Shaping an antibody against a MafI family immunity protein

The target was a MafI family immunity protein from Gammaproteobacteria, or possibly one domain of it. Its site was a mostly helical surface where acidic and hydrophobic side chains lay close together. The binder was an antibody Fv. Every structure and every change in binding described here came from a computational model of the interface, and none was measured.

The target sequence: MNSDDLRRELALSKFFNGDSSLNDAVQGLSQDEKKMCIESAFEQEAIRLGIEVWELTLTLISESPEELKCLTMEFHREVAEMVEMDWNDYCHLNGIND

The starting antibody: VH: EVQLVESGGGLVQPGGSLRLSCAASGFTISSHNMSWVRQAPGKGLEWVSVITRSGRIQYADSVKGRFTISRHNSKNTLYLQMNSLRAEDTAVYYCARYRAGAPVWGQGTTVTVSS VL: DIVMTQSPSFLSASVGDRVTITCRASQGFLNTLAWYQQKPGKAPKLLIYAASRLQSGVPSRFSGSGSGTEFTLTISSLQPEDFATYYCQQAFSNFRWTFGQGTKLEIK

Numbering runs sequentially along each chain. Antibody residues carry a VH or VL label, and unlabelled residues belong to the target. At the outset, VH lay along the stretch from Glu78 to Glu84, while VL reached Trp54, Phe75, Val79, Met82 and Leu93. Each candidate was built on the best design so far, the template, and compared with it.

1. We began with VH R56Y, VH R99N and VL L30D. VH Arg56 had formed a salt bridge with Glu78, VH Arg99 had rested against Glu84, and VL Leu30 had nestled among Trp54, Phe75, His76 and Val79. The candidate showed greatly reduced predicted binding, and no reliable pose emerged. Removing two positive charges beside glutamates while putting a carboxylate into a hydrophobic patch was plausibly costly on both counts.

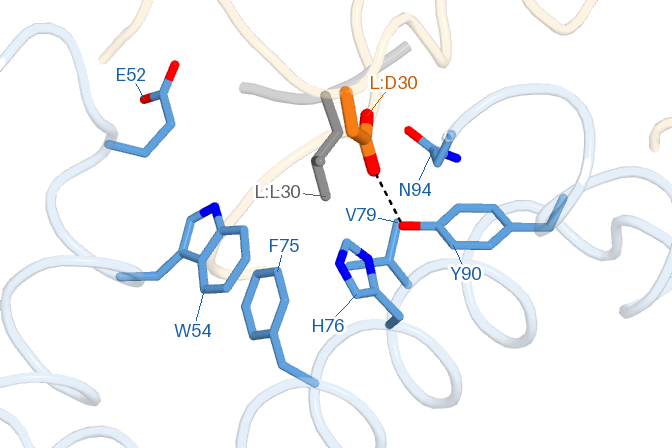
VL L30D beside Trp54, Phe75, His76 and Val79, with the old side chain gray, the new one orange and target residues blue. Dashes in these pictures mark polar contacts in a single prediction; the text counts only contacts that most of the models share.

2. Next came VL G28Q, F29I and N94H. VL Gly28 had grazed Glu52, VL Phe29 had packed against Phe75 and Val79, and VL Asn94 had brushed Asp4 and Asp5. For this candidate, modelled binding deteriorated sharply. Its placement was uncertain, but isoleucine may have been a poor replacement for a broad aromatic face.

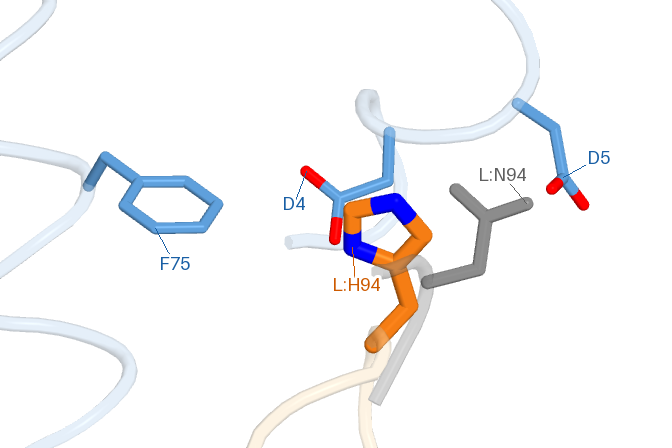
VL N94H near Asp4, Asp5 and Phe75.

3. This candidate combined VH N33T and Y98N with VL L30F and R53K. VH Asn33 had hydrogen-bonded to Glu84 and the backbone of Glu81 and Met82, while VH Tyr98 had touched Val83. VL Leu30 had filled its hydrophobic patch, and VL Arg53 had skimmed Asp89 and Leu93. Interaction was predicted to be disfavoured, with no dependable pose. Threonine perhaps could not reproduce the amide's hydrogen bonds, and phenylalanine may have fitted the leucine's space badly.

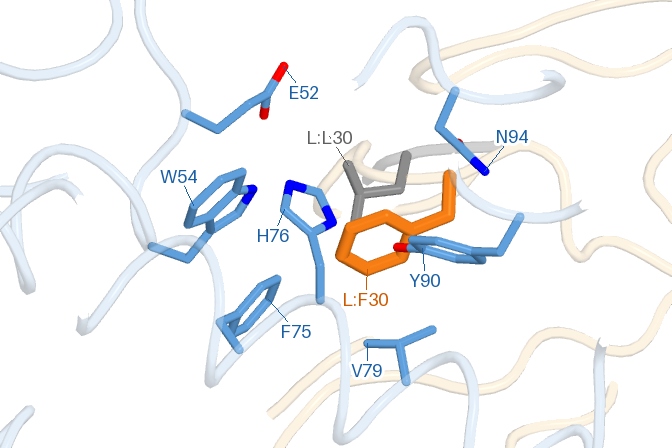
VL L30F among Trp54, Phe75, His76 and Val79.

4. VL G28N, R53Y and N94Y replaced residues that had made only glancing contact, respectively with Glu52, with Asp89 and Leu93, and with Asp4 and Asp5. Here the computed binding was far weaker than the template's. The model settled on no arrangement, and the light original contacts did not explain so large a loss.

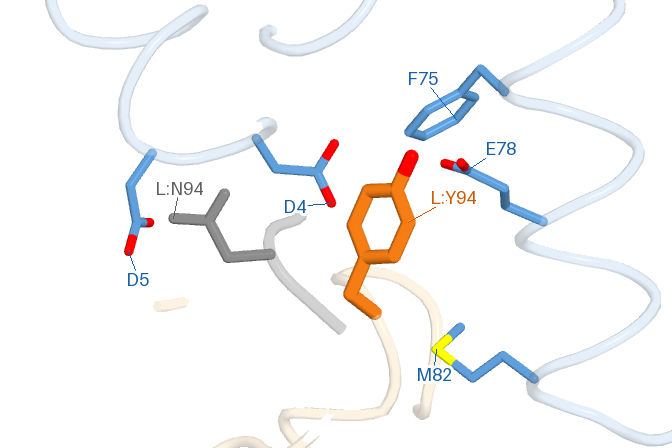
VL N94Y, laid onto the earlier design's pose, near Asp4, Asp5 and Glu78.

5. We then had VH N33Y, VH S54K and VL N94K. VH Asn33 had bonded to the stretch from Glu81 to Glu84, VH Ser54 had just reached Glu81, and VL Asn94 had bordered Asp4 and Asp5. Predicted affinity decreased steeply, and the complex could not be placed with confidence. Two lysines near acidic residues apparently could not compensate for a bulky ring at a close-fitting polar position.

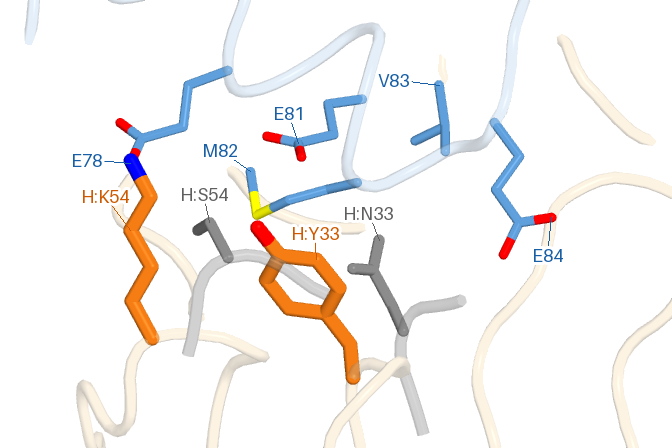
VH N33Y and S54K along Glu81, Met82 and Glu84.

6. With VL Q27N, R53H and S93F, the changes fell at the periphery. VL Gln27 had brushed Glu43 and Val53, VL Arg53 had lain near Asp89 and Leu93, and VL Ser93 had lacked a steady partner. The set made the antibody bind much worse in the model. No trustworthy pose was available to reveal why.

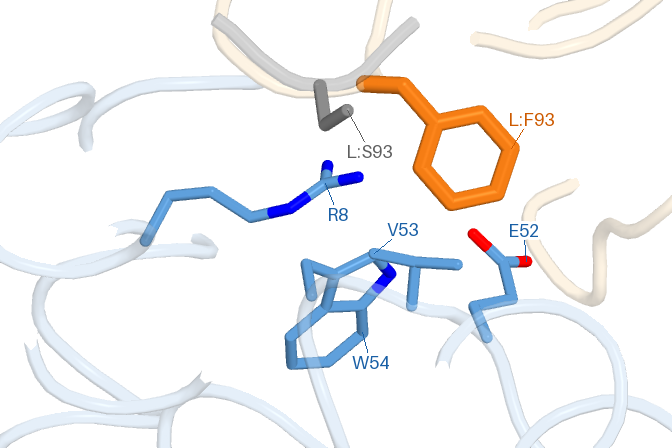
VL S93F near Glu52, Val53 and Trp54.

7. VH S31A came with VL Q27M, G28M and S93G. VH Ser31 had grazed Glu84, VL Gln27 and VL Gly28 had skirted Glu43, Glu52 and Val53, and VL Ser93 had held no stable contact. The candidate showed reduced predicted binding. Its pose was unresolved, though two methionines would have offered little to that acidic rim.

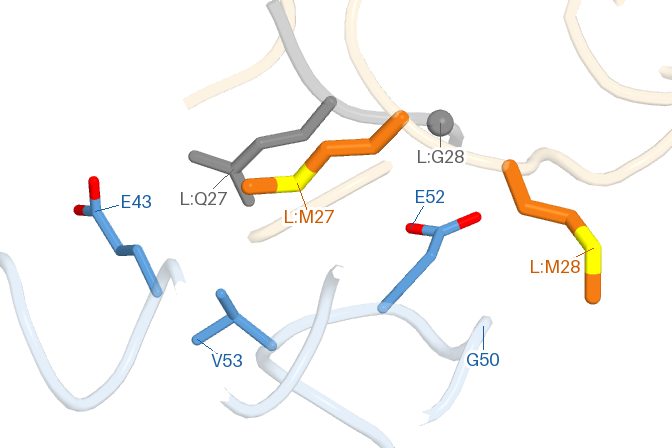
VL Q27M and G28M facing Glu43, Glu52 and Val53.

8. Then came VH Y98F with VL G28K and N94G. VH Tyr98 had packed against Val83, VL Gly28 had hardly reached Glu52, and VL Asn94 had lightly met Asp4 and Asp5. For this candidate, modelled binding improved, and it became the template. VL Lys28 lay against Glu52, the backbone of VL Gly94 hydrogen-bonded to Asp4, and VL Ser93 gained contact with Phe75, while VH Phe98 only brushed Val83. Lysine probably suited the acidic rim, and glycine may have let its loop settle closer, but their contributions could not be separated.

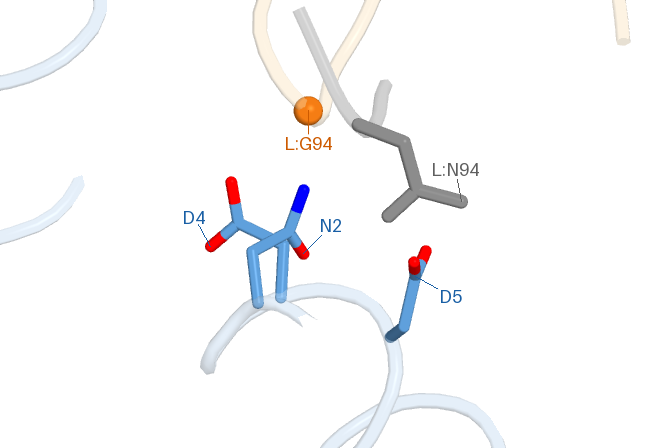
VL N94G beside Asn2, Asp4 and Asp5.

9. VH R53L and R99I were joined by VL T32F and S93G. VH Arg53 had grazed Glu81, VH Arg99 had leaned on Glu84, VL Thr32 on Val83, and VL Ser93 on Phe75. Interaction was predicted to be strongly disfavoured. VL Phe32 reached Val79, Val83, Met85, Tyr90 and Leu93, but the other new residues touched little. The backbone hydrogen bond from VH Ala100 to Val83 vanished, as did packing on Glu52 and the contact of VL Phe29 with Trp54. The large ring may have gained its contacts by prying others apart.

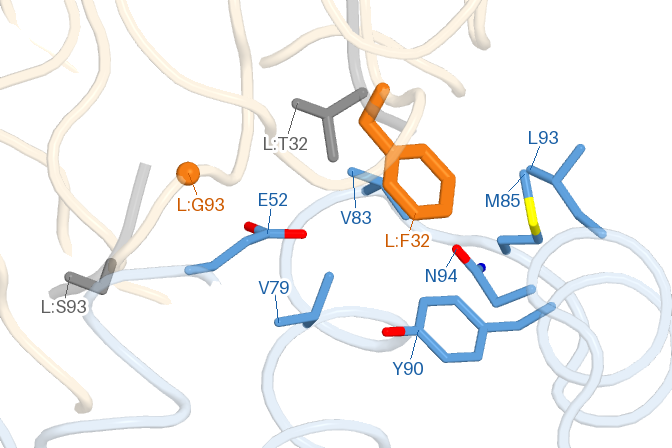
VL T32F and S93G, with Glu52, Val79, Val83, Met85, Tyr90 and Leu93.

10. Consider VH T52M with VL R53K and R96A. VH Thr52 had skimmed Glu81, and in this template VL Arg53 and VL Arg96 had formed salt bridges with Asp89 and Asp5. Computed binding was much weaker than the template's. VH Met52 packed against Glu81 and Met82, and new hydrogen bonds appeared elsewhere, but both bridges disappeared and VL Phe29 left Trp54 and Phe75. Lysine kept the charge without keeping the bridge, suggesting that arginine's reach and shape mattered.

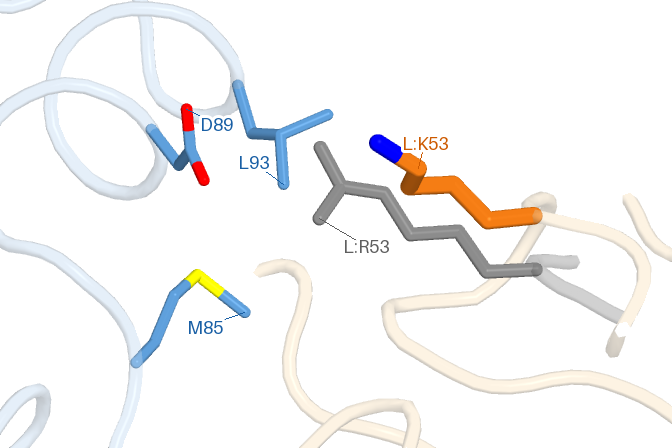
VL R53K near Met85, Asp89 and Leu93.

11. Here VH R53M, S54R and R99K accompanied VL F95W. VH Arg53 and VH Ser54 had only brushed Glu81, VH Arg99 had rested on Glu84, and VL Phe95 had covered Glu78, Glu81 and Met82. Predicted affinity increased, and this candidate became the template. VH Arg54 formed a salt bridge with Glu81, while VH Met53 and VH Lys99 packed against Glu84. VL Trp95 kept the earlier ring's contacts and added a hydrogen bond to Glu78, something phenylalanine's side chain cannot offer. VL Phe29 also gained contact with Val79. The group probably succeeded by adding polar partners while preserving packing.

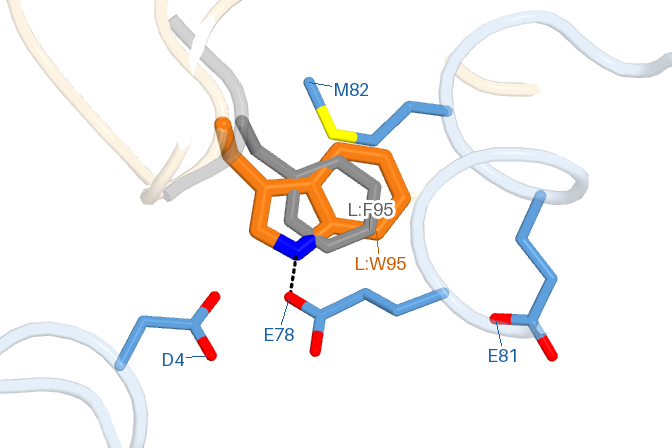
VL F95W against Glu78, Glu81 and Met82.

12. VH R97Y was tried with VL A50I and R53H. VH Arg97 had grazed Glu84, VL Ala50 had lain just beside Met85 and Leu93, and VL Arg53 had paired with Asp89. These substitutions made modelled binding far worse and left the pose uncertain. Histidine, short and mostly neutral, was unlikely to preserve the salt bridge, and isoleucine may have crowded its neighbours.

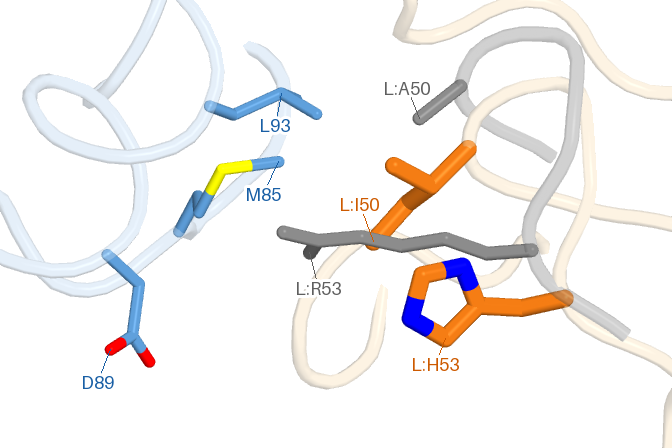
VL A50I and R53H near Met85, Asp89 and Leu93.

13. VH K99R, a reversion, came with VL L30S, N31P and G94P. VH Lys99 had touched Glu84, and VL Leu30 had occupied its patch while bonding through its backbone to Glu52. VL Asn31 had met Leu93 and hydrogen-bonded to Asn94, and VL Gly94 had bordered Asn2 and Asp4. The candidate showed greatly reduced predicted binding, without a credible pose. Serine probably left the patch unfilled, and the prolines may have distorted both loops.

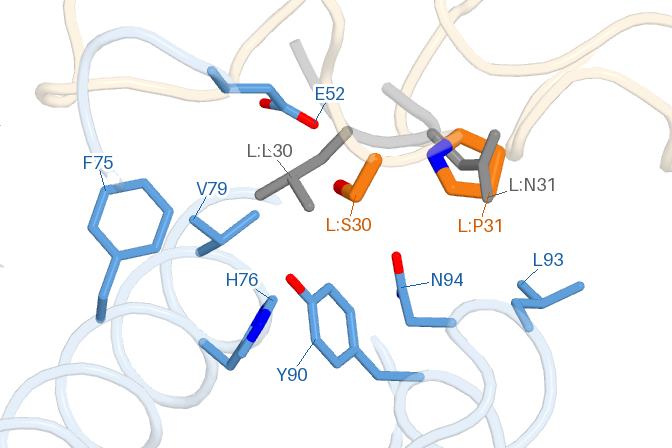
VL L30S and N31P beside Phe75, Val79, Leu93 and Asn94.

14. Next were VH N33V and F98M with VL R53W and S93L. VH Asn33 had bonded to Glu81, Met82 and Glu84, VH Phe98 had brushed Val83, VL Arg53 had bridged to Asp89, and VL Ser93 had touched Phe75. For this candidate, modelled binding deteriorated. VH Val33 kept its backbone bond to Glu84 but lost the bonds to Glu81 and Met82, and VL Trp53 merely packed against Asp89 and Leu93. VH Met98 and VL Leu93 matched their predecessors' contacts. Hydrophobic contact seemed a poor exchange for specific polar bonds.

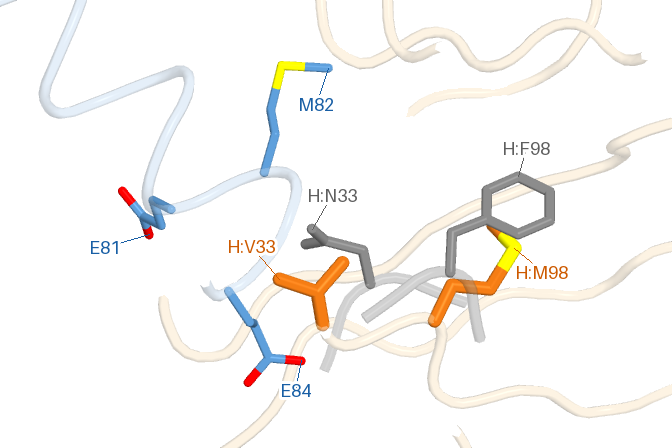
VH N33V and F98M near Glu81, Met82 and Glu84.

15. VH N33D and F98M were paired with VL F29L and A50P. VH Asn33 had supplied its hydrogen bonds, and VL Phe29 had spanned Trp54, Phe75 and Val79. VH Phe98 had lightly touched Val83, and VL Ala50 had skimmed Met85 and Leu93. Interaction was predicted to be heavily disfavoured, and no convincing pose was found. Aspartate resembles asparagine in shape, but it cannot donate to backbone carbonyls, and nearby glutamates would probably have repelled it.

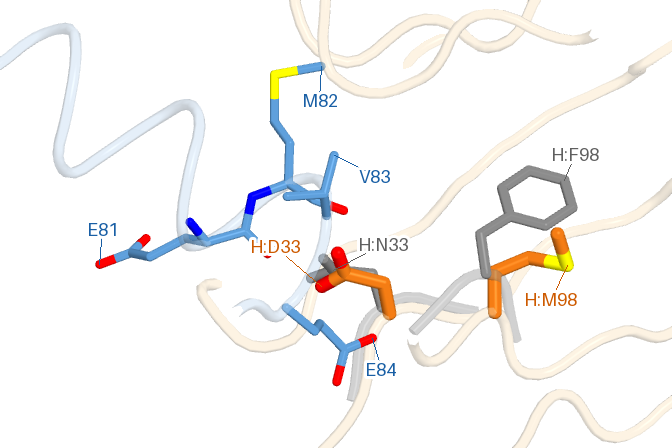
VH N33D and F98M, laid onto the earlier design's pose, beside Glu81, Met82, Val83 and Glu84.

16. Now take VL F29E, N31L, T32D and A50T. VL Phe29 had covered Trp54, Phe75 and Val79, VL Asn31 had engaged Leu93 and Asn94, VL Thr32 had touched Val83, and VL Ala50 had bordered Met85 and Leu93. Computed binding was far weaker than the template's. VL Glu29 only grazed Glu52, VL Asp32 found no steady partner, and VL Leu31 moved to Val79 and Met82. VL Thr50 changed little, but the bridge to Asp89 broke. Carboxylates facing hydrophobic surface probably displaced the loop.

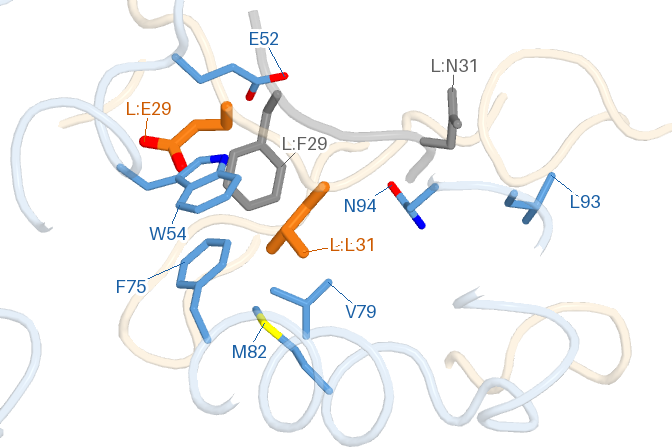
VL F29E and N31L, with Glu52, Trp54, Phe75, Val79, Met82 and Asn94.

17. VH S31F came with VL G94D and R96G. VH Ser31 had brushed Glu84, VL Gly94 had lain near Asn2 and Asp4, and VL Arg96 had paired with Asp5. Predicted affinity decreased sharply. VH Phe31 gained nothing, VL Asp94 sat close to the like charge of Asp4, and the bridge to Asp5 was gone. VL Trp95 also lost its hydrogen bond to Glu78. Turning attraction into repulsion likely unsettled this loop.

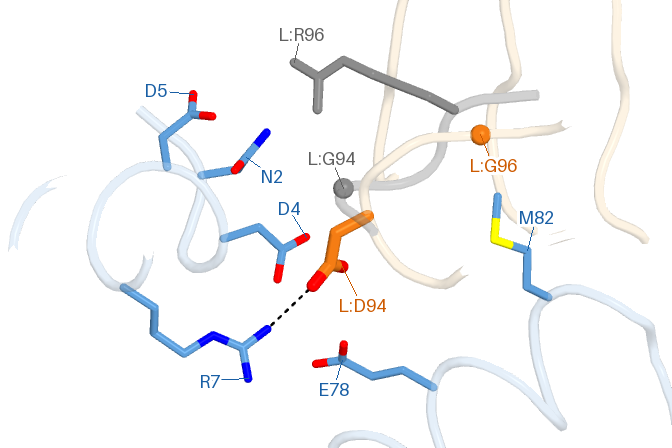
VL G94D and R96G near Asp4, Asp5 and Glu78.

18. VH R54H was combined with VL K28Y, F29N and W95L. VH Arg54 had bridged to Glu81, VL Lys28 had rested on Glu52, VL Phe29 had covered the hydrophobic patch, and VL Trp95 had engaged Glu78, Glu81 and Met82. The set made the antibody bind much worse in the model. VL Leu95 retained only Met82, the other new residues made faint contacts, and VL Leu30 lost hold of Glu52 and Trp54. Charge pairing and aromatic coverage had both diminished, which probably explained the drop.

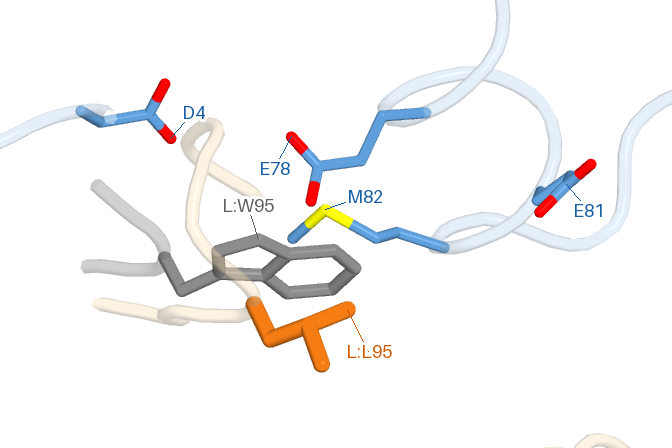
VL W95L beside Glu78, Glu81 and Met82.

The best design overall was candidate 11, carrying VH R53M, S54R, Y98F and R99K with VL G28K, N94G and F95W. Its predicted binding was far better than the starting antibody's, although its modelled interface was only moderately confident.

Its sequence: VH: EVQLVESGGGLVQPGGSLRLSCAASGFTISSHNMSWVRQAPGKGLEWVSVITMRGRIQYADSVKGRFTISRHNSKNTLYLQMNSLRAEDTAVYYCARFKAGAPVWGQGTTVTVSS VL: DIVMTQSPSFLSASVGDRVTITCRASQKFLNTLAWYQQKPGKAPKLLIYAASRLQSGVPSRFSGSGSGTEFTLTISSLQPEDFATYYCQQAFSGWRWTFGQGTKLEIK

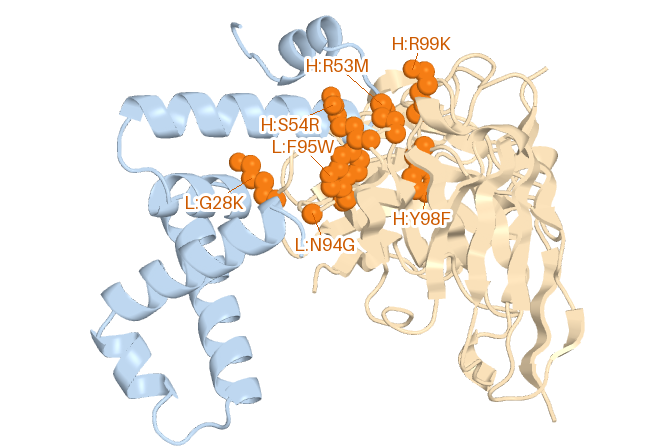
The whole final complex, with the target pale blue, the binder pale orange and side chains that differ from the start as orange spheres.

So what did this target want? Since substitutions always came in groups, lessons about single positions remained inferences. The predictions favoured a hydrophobic centre, with aromatic VL Phe29 and aliphatic VL Leu30 against Trp54, Phe75 and Val79, and VL Trp95 and VL Trp97 over Met82. Around it they favoured long, positive side chains: VH Arg54 for Glu81, VH Arg56 for Glu78, VL Arg53 for Asp89, VL Arg96 for Asp5, and VL Lys28 and VH Lys99 beside Glu52 and Glu84.

They also favoured precise hydrogen bonds, from the amides of VH Asn33 and VL Asn31, from VH His32 to Glu84, and from the VH Ala100 backbone to Val83, along with a glycine at VL position 94. What they argued against was acidic side chains facing either the hydrophobic patch or the target's carboxylates, prolines in the contacting VL loops, and bulk bought at the expense of an existing salt bridge or hydrogen bond.